User: The surface this nanobody covers is a patch of helix and loop on a SAM domain-containing protein from Strongyloididae.

Target sequence: MSRPYKINFHRPMCFWNANEVEAWLKIKKPKLALRYSGIFINNYVTGRVLVDLTEADLAEIGVNNHEERQELLVEIKKGRLTSDLDEMMKLKDI

Starting nanobody: QVQLVETGGGLVQPGGSLRLSCTASGFTFSSRNMTWYRQAPGKQRELVAVIFGSGRITNYTDSVRGRFTISRDNTKNMVYLQMNSLKPEDTAVYYCNVRNSTSWGQGTQVTVSS

This is the structural model for those sequences.
Amino acid sequence: MSRPYKINFHRPMCFWNANEVEAWLKIKKPKLALRYSGIFINNYVTGRVLVDLTEADLAEIGVNNHEERQELLVEIKKGRLTSDLDEMMKLKDI
Amino acid sequence: QVQLVETGGGLVQPGGSLRLSCTASGFTFSSRNMTWYRQAPGKQRELVAVIFGSGRITNYTDSVRGRFTISRDNTKNMVYLQMNSLKPEDTAVYYCNVRNSTSWGQGTQVTVSS
């Protein structure tokens, strides 16, 4: 599968708009993006919401498969950690 | 079939407040996310605020964040939009809906004018 985007957005995940969240999902989990990116857009899942989602919240918006919910939660946690590490690296350059 | 009835609109001066109400039927209300939209004359309908079925998660467009508050009462099948610090740019017909529904209510007109 082709990956034309840069993965690491300049801003922390919690500040992403809905389009940035969709782009991230297409890059990280293309099969899940095919199924669920429309649901994310339609529920206005911006980065602010994304970082706070629980498994129950994912089920409420229509991710009905437990394994897919866990897959999404893992990717969200990884994205939060990457954002935190990037911010720490910027601070050491001050 | 999905039915939505919006009320609470009116004419208000800048800086004023209004509370919109939406009564929803035709679906399992407590399990569905609800959204307020608005449409100004000559513009496309736009999302304003969303609230998840449990009420735990809300989100807002940047233009209304901090001024508008979405809430719901699952025992009454109602969703609300408390609008504070109203500006002329908030003038629009306001609609509630459940996502992916093609059924719309008549909306409620909000006019912010001095």

How do they meet?

Advisor: Binder CDR2 lies across hydrophobic target residues Val49, Leu53 and Ile61 and acidic target residues Asp52, Asp57 and Glu60. CDR1, CDR3 and the framework reach target Asn42, Asn43 and Tyr44. Numbering is sequential along each chain, with no antibody scheme. All structures are computer models, and the binding effects are predicted from them, not measured.

User: What do the binder substitutions Thr28Ser, Asn33Thr and Gly53Ala do?

Advisor: This candidate comes out ahead in the prediction and becomes the baseline. Binder Thr33 keeps the hydrogen bond to target Asn43, while Ala53 keeps a backbone bond to target Glu60 and adds packing against it. Binder Phe52 gains contact with target Asn43, and position 28 has no stable contact either way. The extra packing may help, but no substitution is tested alone.

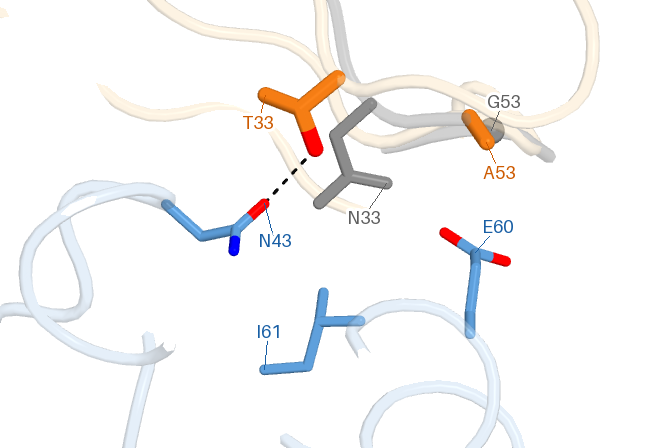
Asn33Thr and Gly53Ala beside target Asn43, Glu60 and Ile61, with old side chains gray, new ones orange and target residues blue. Each close-up shows one of several predicted models, with close polar atoms joined by dashes; the discussion ignores those that don't recur across predictions.

User: What about Thr33His, Ala53Tyr and Arg56Lys?

Advisor: They are computed to be strongly unfavorable, with no reliable placement of the nanobody. Rings may crowd target Asn43 and Glu60, and lysine may not reproduce arginine's salt bridges to target Asp52 and Asp57.

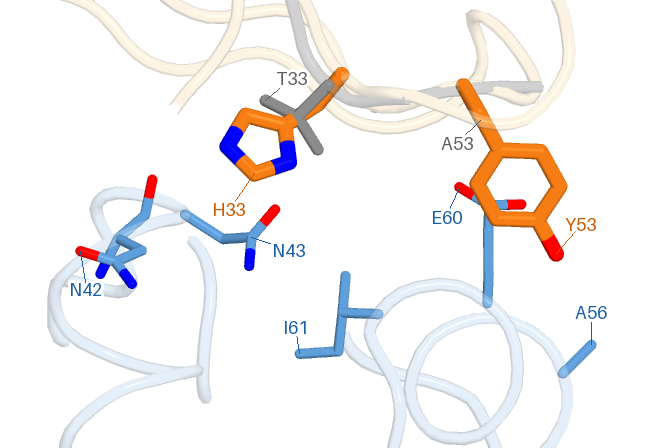
Ala53Tyr and Thr33His laid onto the earlier pose, near target Asn43 and Glu60.

User: And Phe52Asn, Ala53Asn and Ser54Arg?

Advisor: That candidate comes out far behind in the prediction, and its binding position is uncertain. It removes the binder ring that rests against target Leu53 and Ile61, along with the hydroxyl that bonds to target Glu60. Either loss could matter.

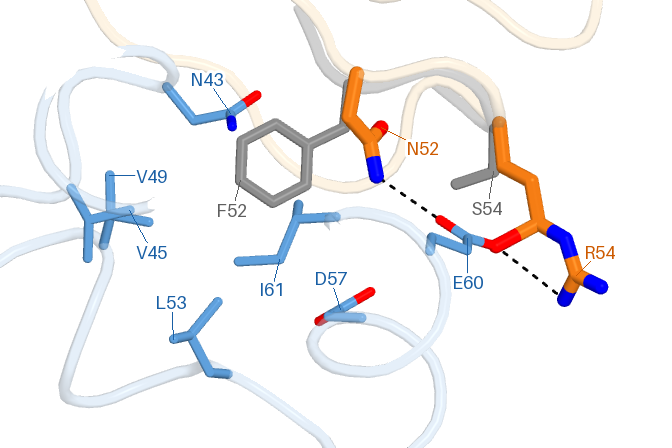
Phe52Asn and Ser54Arg near target Leu53, Glu60 and Ile61.

User: How does Phe52Ser fare alone?

Advisor: It is computed to be highly unfavorable, and no convincing complex forms. Phenylalanine touches target Asn43, Leu53, Glu60 and Ile61. A small, polar serine probably cannot cover that partly greasy surface.

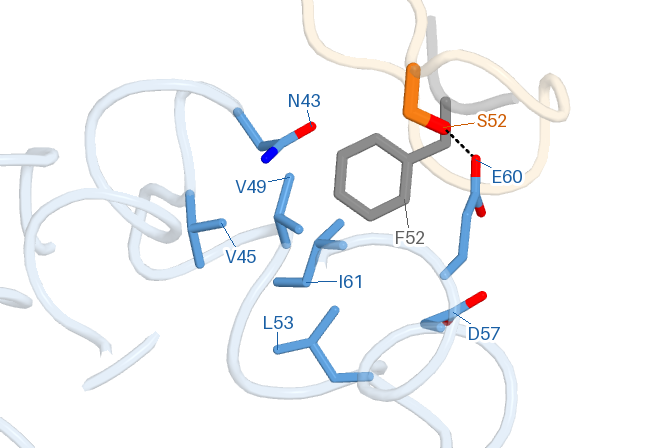
Phe52Ser facing target Asn43, Leu53, Glu60 and Ile61.

User: What happens with Thr33Gln, Val50Tyr and Ser54Tyr?

Advisor: The prediction puts them far behind, without a dependable pose. In the baseline, these binder positions meet target Asn43, Tyr44 and Glu60, respectively. All three side chains grow, so crowding is plausible.

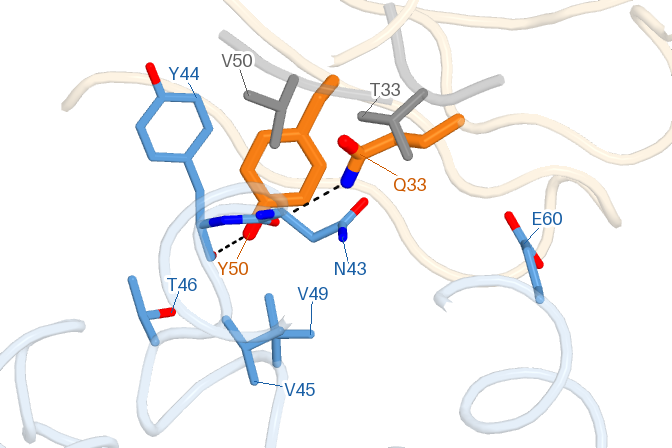
Val50Tyr and Thr33Gln near target Asn43 and Tyr44.

User: How about Thr33Asn, Ile57Leu and Asn100His?

Advisor: This combination comes out behind in the prediction. Binder Ile57 touches target Val49, Asp52 and Asp57, whereas leucine retains only the Asp52 contact, suggesting that branching matters. Binder Asn33 still bonds to target Asn43. Target Glu60 gains binder Arg32, Asn33 and Arg99 as partners but loses binder Ala53. Binder position 100 stays unengaged. New polar contacts do not guarantee an improvement.

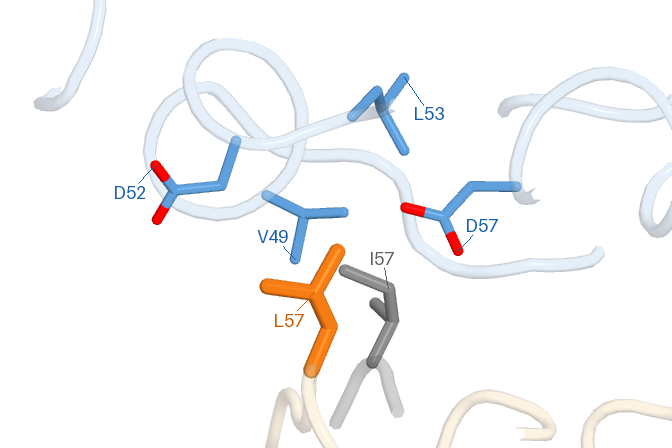
Ile57Leu against target Val49, Asp52, Leu53 and Asp57.

User: What does Thr33Ala do?

Advisor: It is computed to be very unfavorable, leaving the docking unresolved. Alanine lacks the hydroxyl for bonding to target Asn43, which suggests that this small polar contact helps position the nanobody.

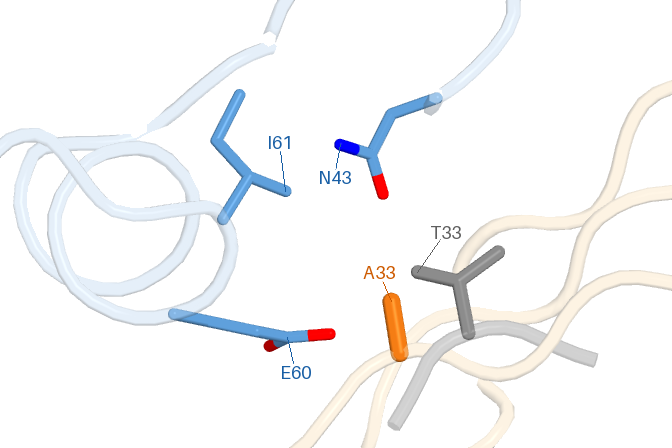
Thr33Ala near target Asn43, Glu60 and Ile61.

User: And Asn59Asp?

Advisor: This substitution is computed to be favorable and joins the baseline. Aspartate keeps the hydrogen bond to target Thr46 and contact with target Val49, but gives up those with target Tyr44 and Arg48. Binder Thr35 now leans against target Tyr44, and binder Tyr37 hydrogen bonds to it. The gain may come from this resettling, since no salt bridge to target Arg48 appears.

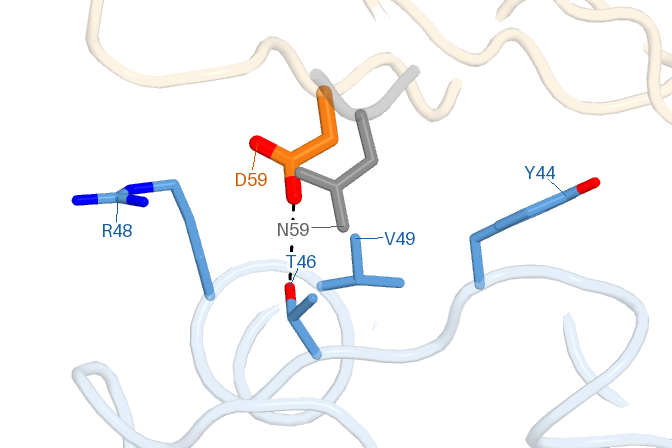
Asn59Asp among target Tyr44, Thr46, Arg48 and Val49.

User: What is the effect of Thr35Trp?

Advisor: It comes out far behind in the prediction, with no trustworthy bound arrangement. Threonine already touches target Tyr44, so there is probably no room for a bulky indole.

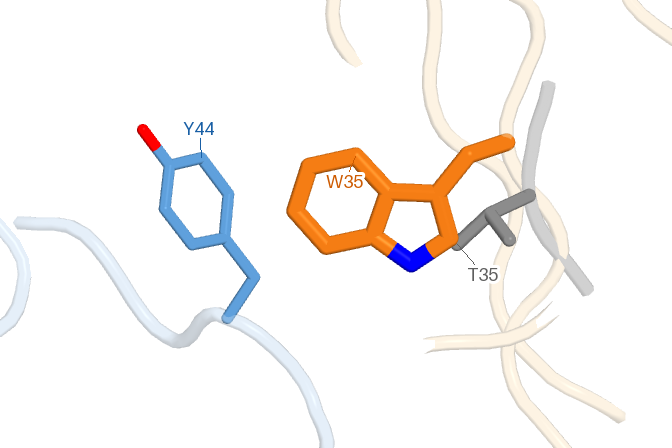
Thr35Trp beside target Tyr44.

User: How do Thr35Val, Arg56Tyr and Arg99Asn compare?

Advisor: Together they are computed to be strongly unfavorable. Binder Val35 still touches target Tyr44, and binder position 99 trades packing against target Asn42 for a bond to target Asn43. Binder Tyr56, however, loses arginine's salt bridges to target Asp52 and Asp57 and its bond to the Asp52 backbone. That loss plausibly outweighs new links from binder Asp59 to target Arg48 and binder Asn100 to target Asn42.

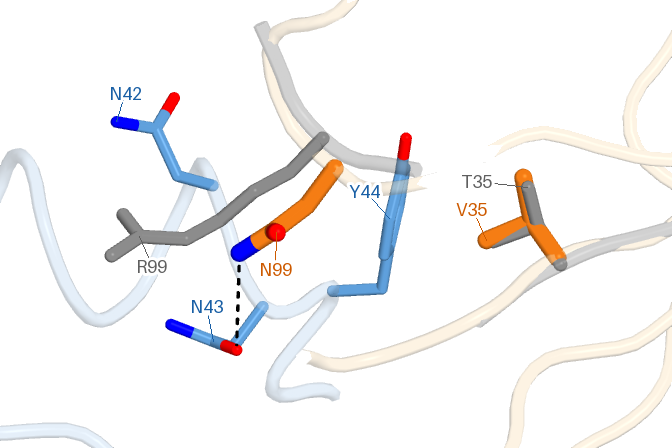
Arg99Asn and Thr35Val near target Asn42, Asn43 and Tyr44.

User: What about Thr35Ile, Val50Ile and Ser54Trp?

Advisor: In the prediction they fall far behind, and the nanobody finds no clear seat. Both isoleucines add bulk near target Tyr44, while tryptophan removes the hydroxyl that bonds to target Glu60. Their separate effects are unknown.

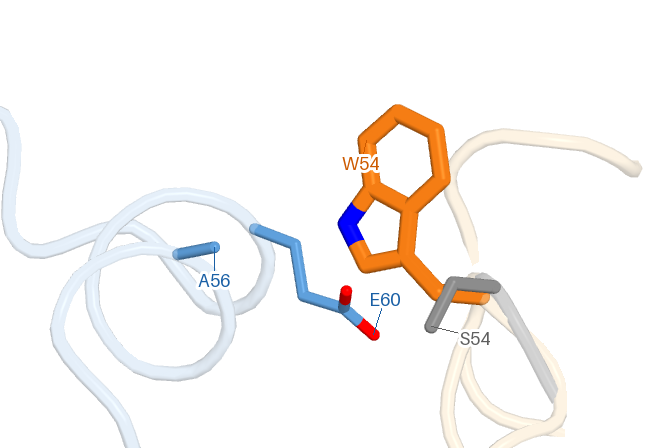
Ser54Trp laid onto the earlier pose, beside target Ala56 and Glu60.

User: And Ala53Leu, Ser54Lys and Ile57Leu?

Advisor: This candidate is computed to be very unfavorable. Binder Leu53 touches target Glu60 and Ile61, and binder Lys54 forms a salt bridge with that glutamate, but the earlier hydrogen bonds from both positions disappear. Binder positions 57 and 59 lose target Val49, and binder Arg56 loses its salt bridge to target Asp52. The new charge pair, even with some added contacts elsewhere, seems a poor trade for the earlier fit.

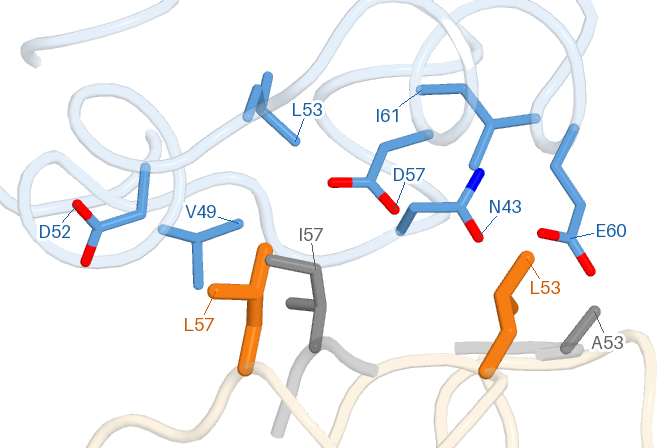
Ile57Leu and Ala53Leu near target Val49, Asp52, Glu60 and Ile61.

User: What do Arg99Val and Asn100Thr do?

Advisor: The pair comes out ahead in the prediction and is carried into the baseline. Where arginine touches only target Asn42, binder Val99 also meets target Asn43 and Tyr44. Binder Thr100 settles against target Asn42, which asparagine only grazes. Elsewhere, binder Phe52 gains target Asp57, and binder Ala53 loses its backbone bond to target Glu60. Compact, branched side chains may fit this edge better, though neither can be credited alone.

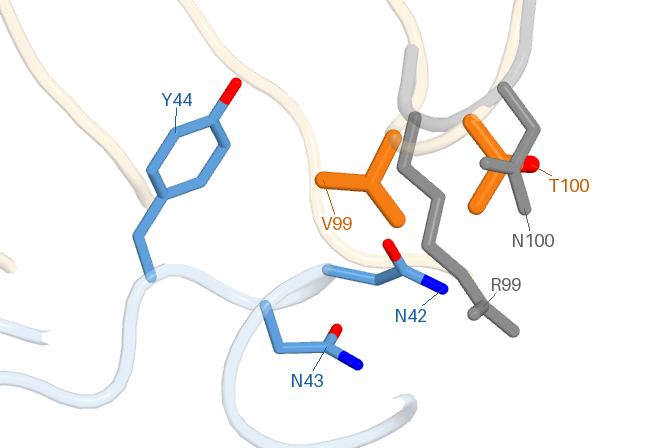
Arg99Val and Asn100Thr against target Asn42, Asn43 and Tyr44.

User: How does Arg56Val fare?

Advisor: It is computed to be highly unfavorable, with no credible docking. Valine has neither the reach nor the charge to bridge target Asp52 and Asp57. This single substitution supports the idea that losing binder Arg56 also harms the earlier combinations.

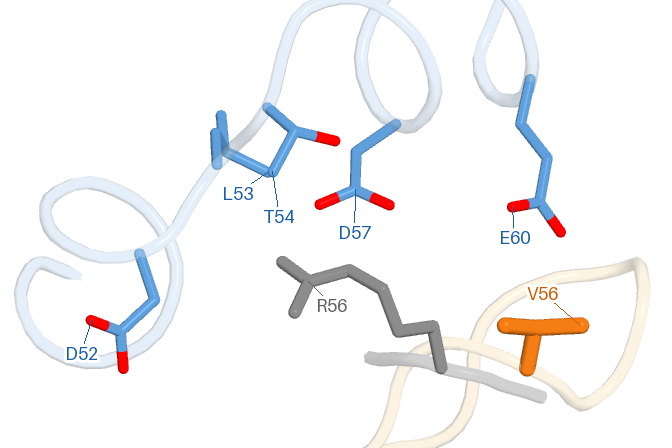
Arg56Val near target Asp52 and Asp57.

User: What about Arg56Gly, Asp59Glu and Thr100Val?

Advisor: They come out far behind in the prediction, and the complex is poorly defined. Losing the arginine's salt bridges may be enough to explain it. The longer glutamate could also disturb the bond to target Thr46, and valine removes a hydroxyl near target Asn42.

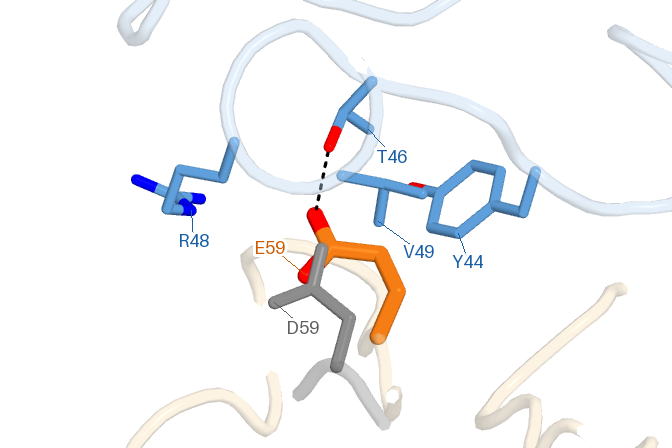
Asp59Glu among target Tyr44, Thr46, Arg48 and Val49.

User: And Thr33Ile?

Advisor: It is computed to be strongly unfavorable, with no settled binding position. Isoleucine is branched like threonine, but its side chain cannot hydrogen bond to target Asn43. As with alanine, the missing polar group is a likely cause.

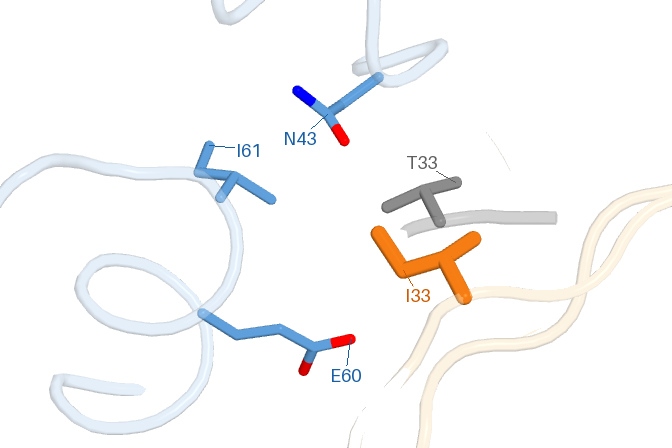
Thr33Ile near target Asn43, Glu60 and Ile61.

User: Which design is best overall?

Advisor: The baseline carrying Thr28Ser, Asn33Thr, Gly53Ala, Asn59Asp, Arg99Val and Asn100Thr. It comes out far ahead of the start in the prediction, with a confidently modelled interface.

Final sequence: QVQLVETGGGLVQPGGSLRLSCTASGFSFSSRTMTWYRQAPGKQRELVAVIFASGRITDYTDSVRGRFTISRDNTKNMVYLQMNSLKPEDTAVYYCNVVTSTSWGQGTQVTVSS

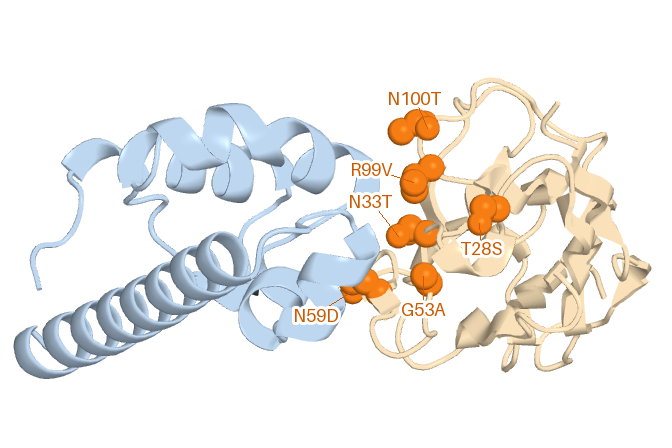
The final complex, with the target pale blue, the binder pale orange and side chains that differ from the start as orange spheres.

User: What does this target want from a binder?

Advisor: The predictions favor three binder anchors, each supported by single substitutions: aromatic Phe52 over target Leu53 and Ile61, positively charged Arg56 across target Asp52 and Asp57, and small, polar Thr33 bonded to target Asn43. They also prefer aspartate to asparagine at binder position 59, beside target Thr46.

Less certainly, because the evidence comes from combinations, they favor binder Ala53 and Ser54 near target Glu60, binder Ile57 against target Val49, and compact binder Val99 and Thr100 around target Asn42. They disfavor removing an anchor's ring, charge or hydrogen bond, and adding bulk where the binder already sits close to target Tyr44 or Glu60.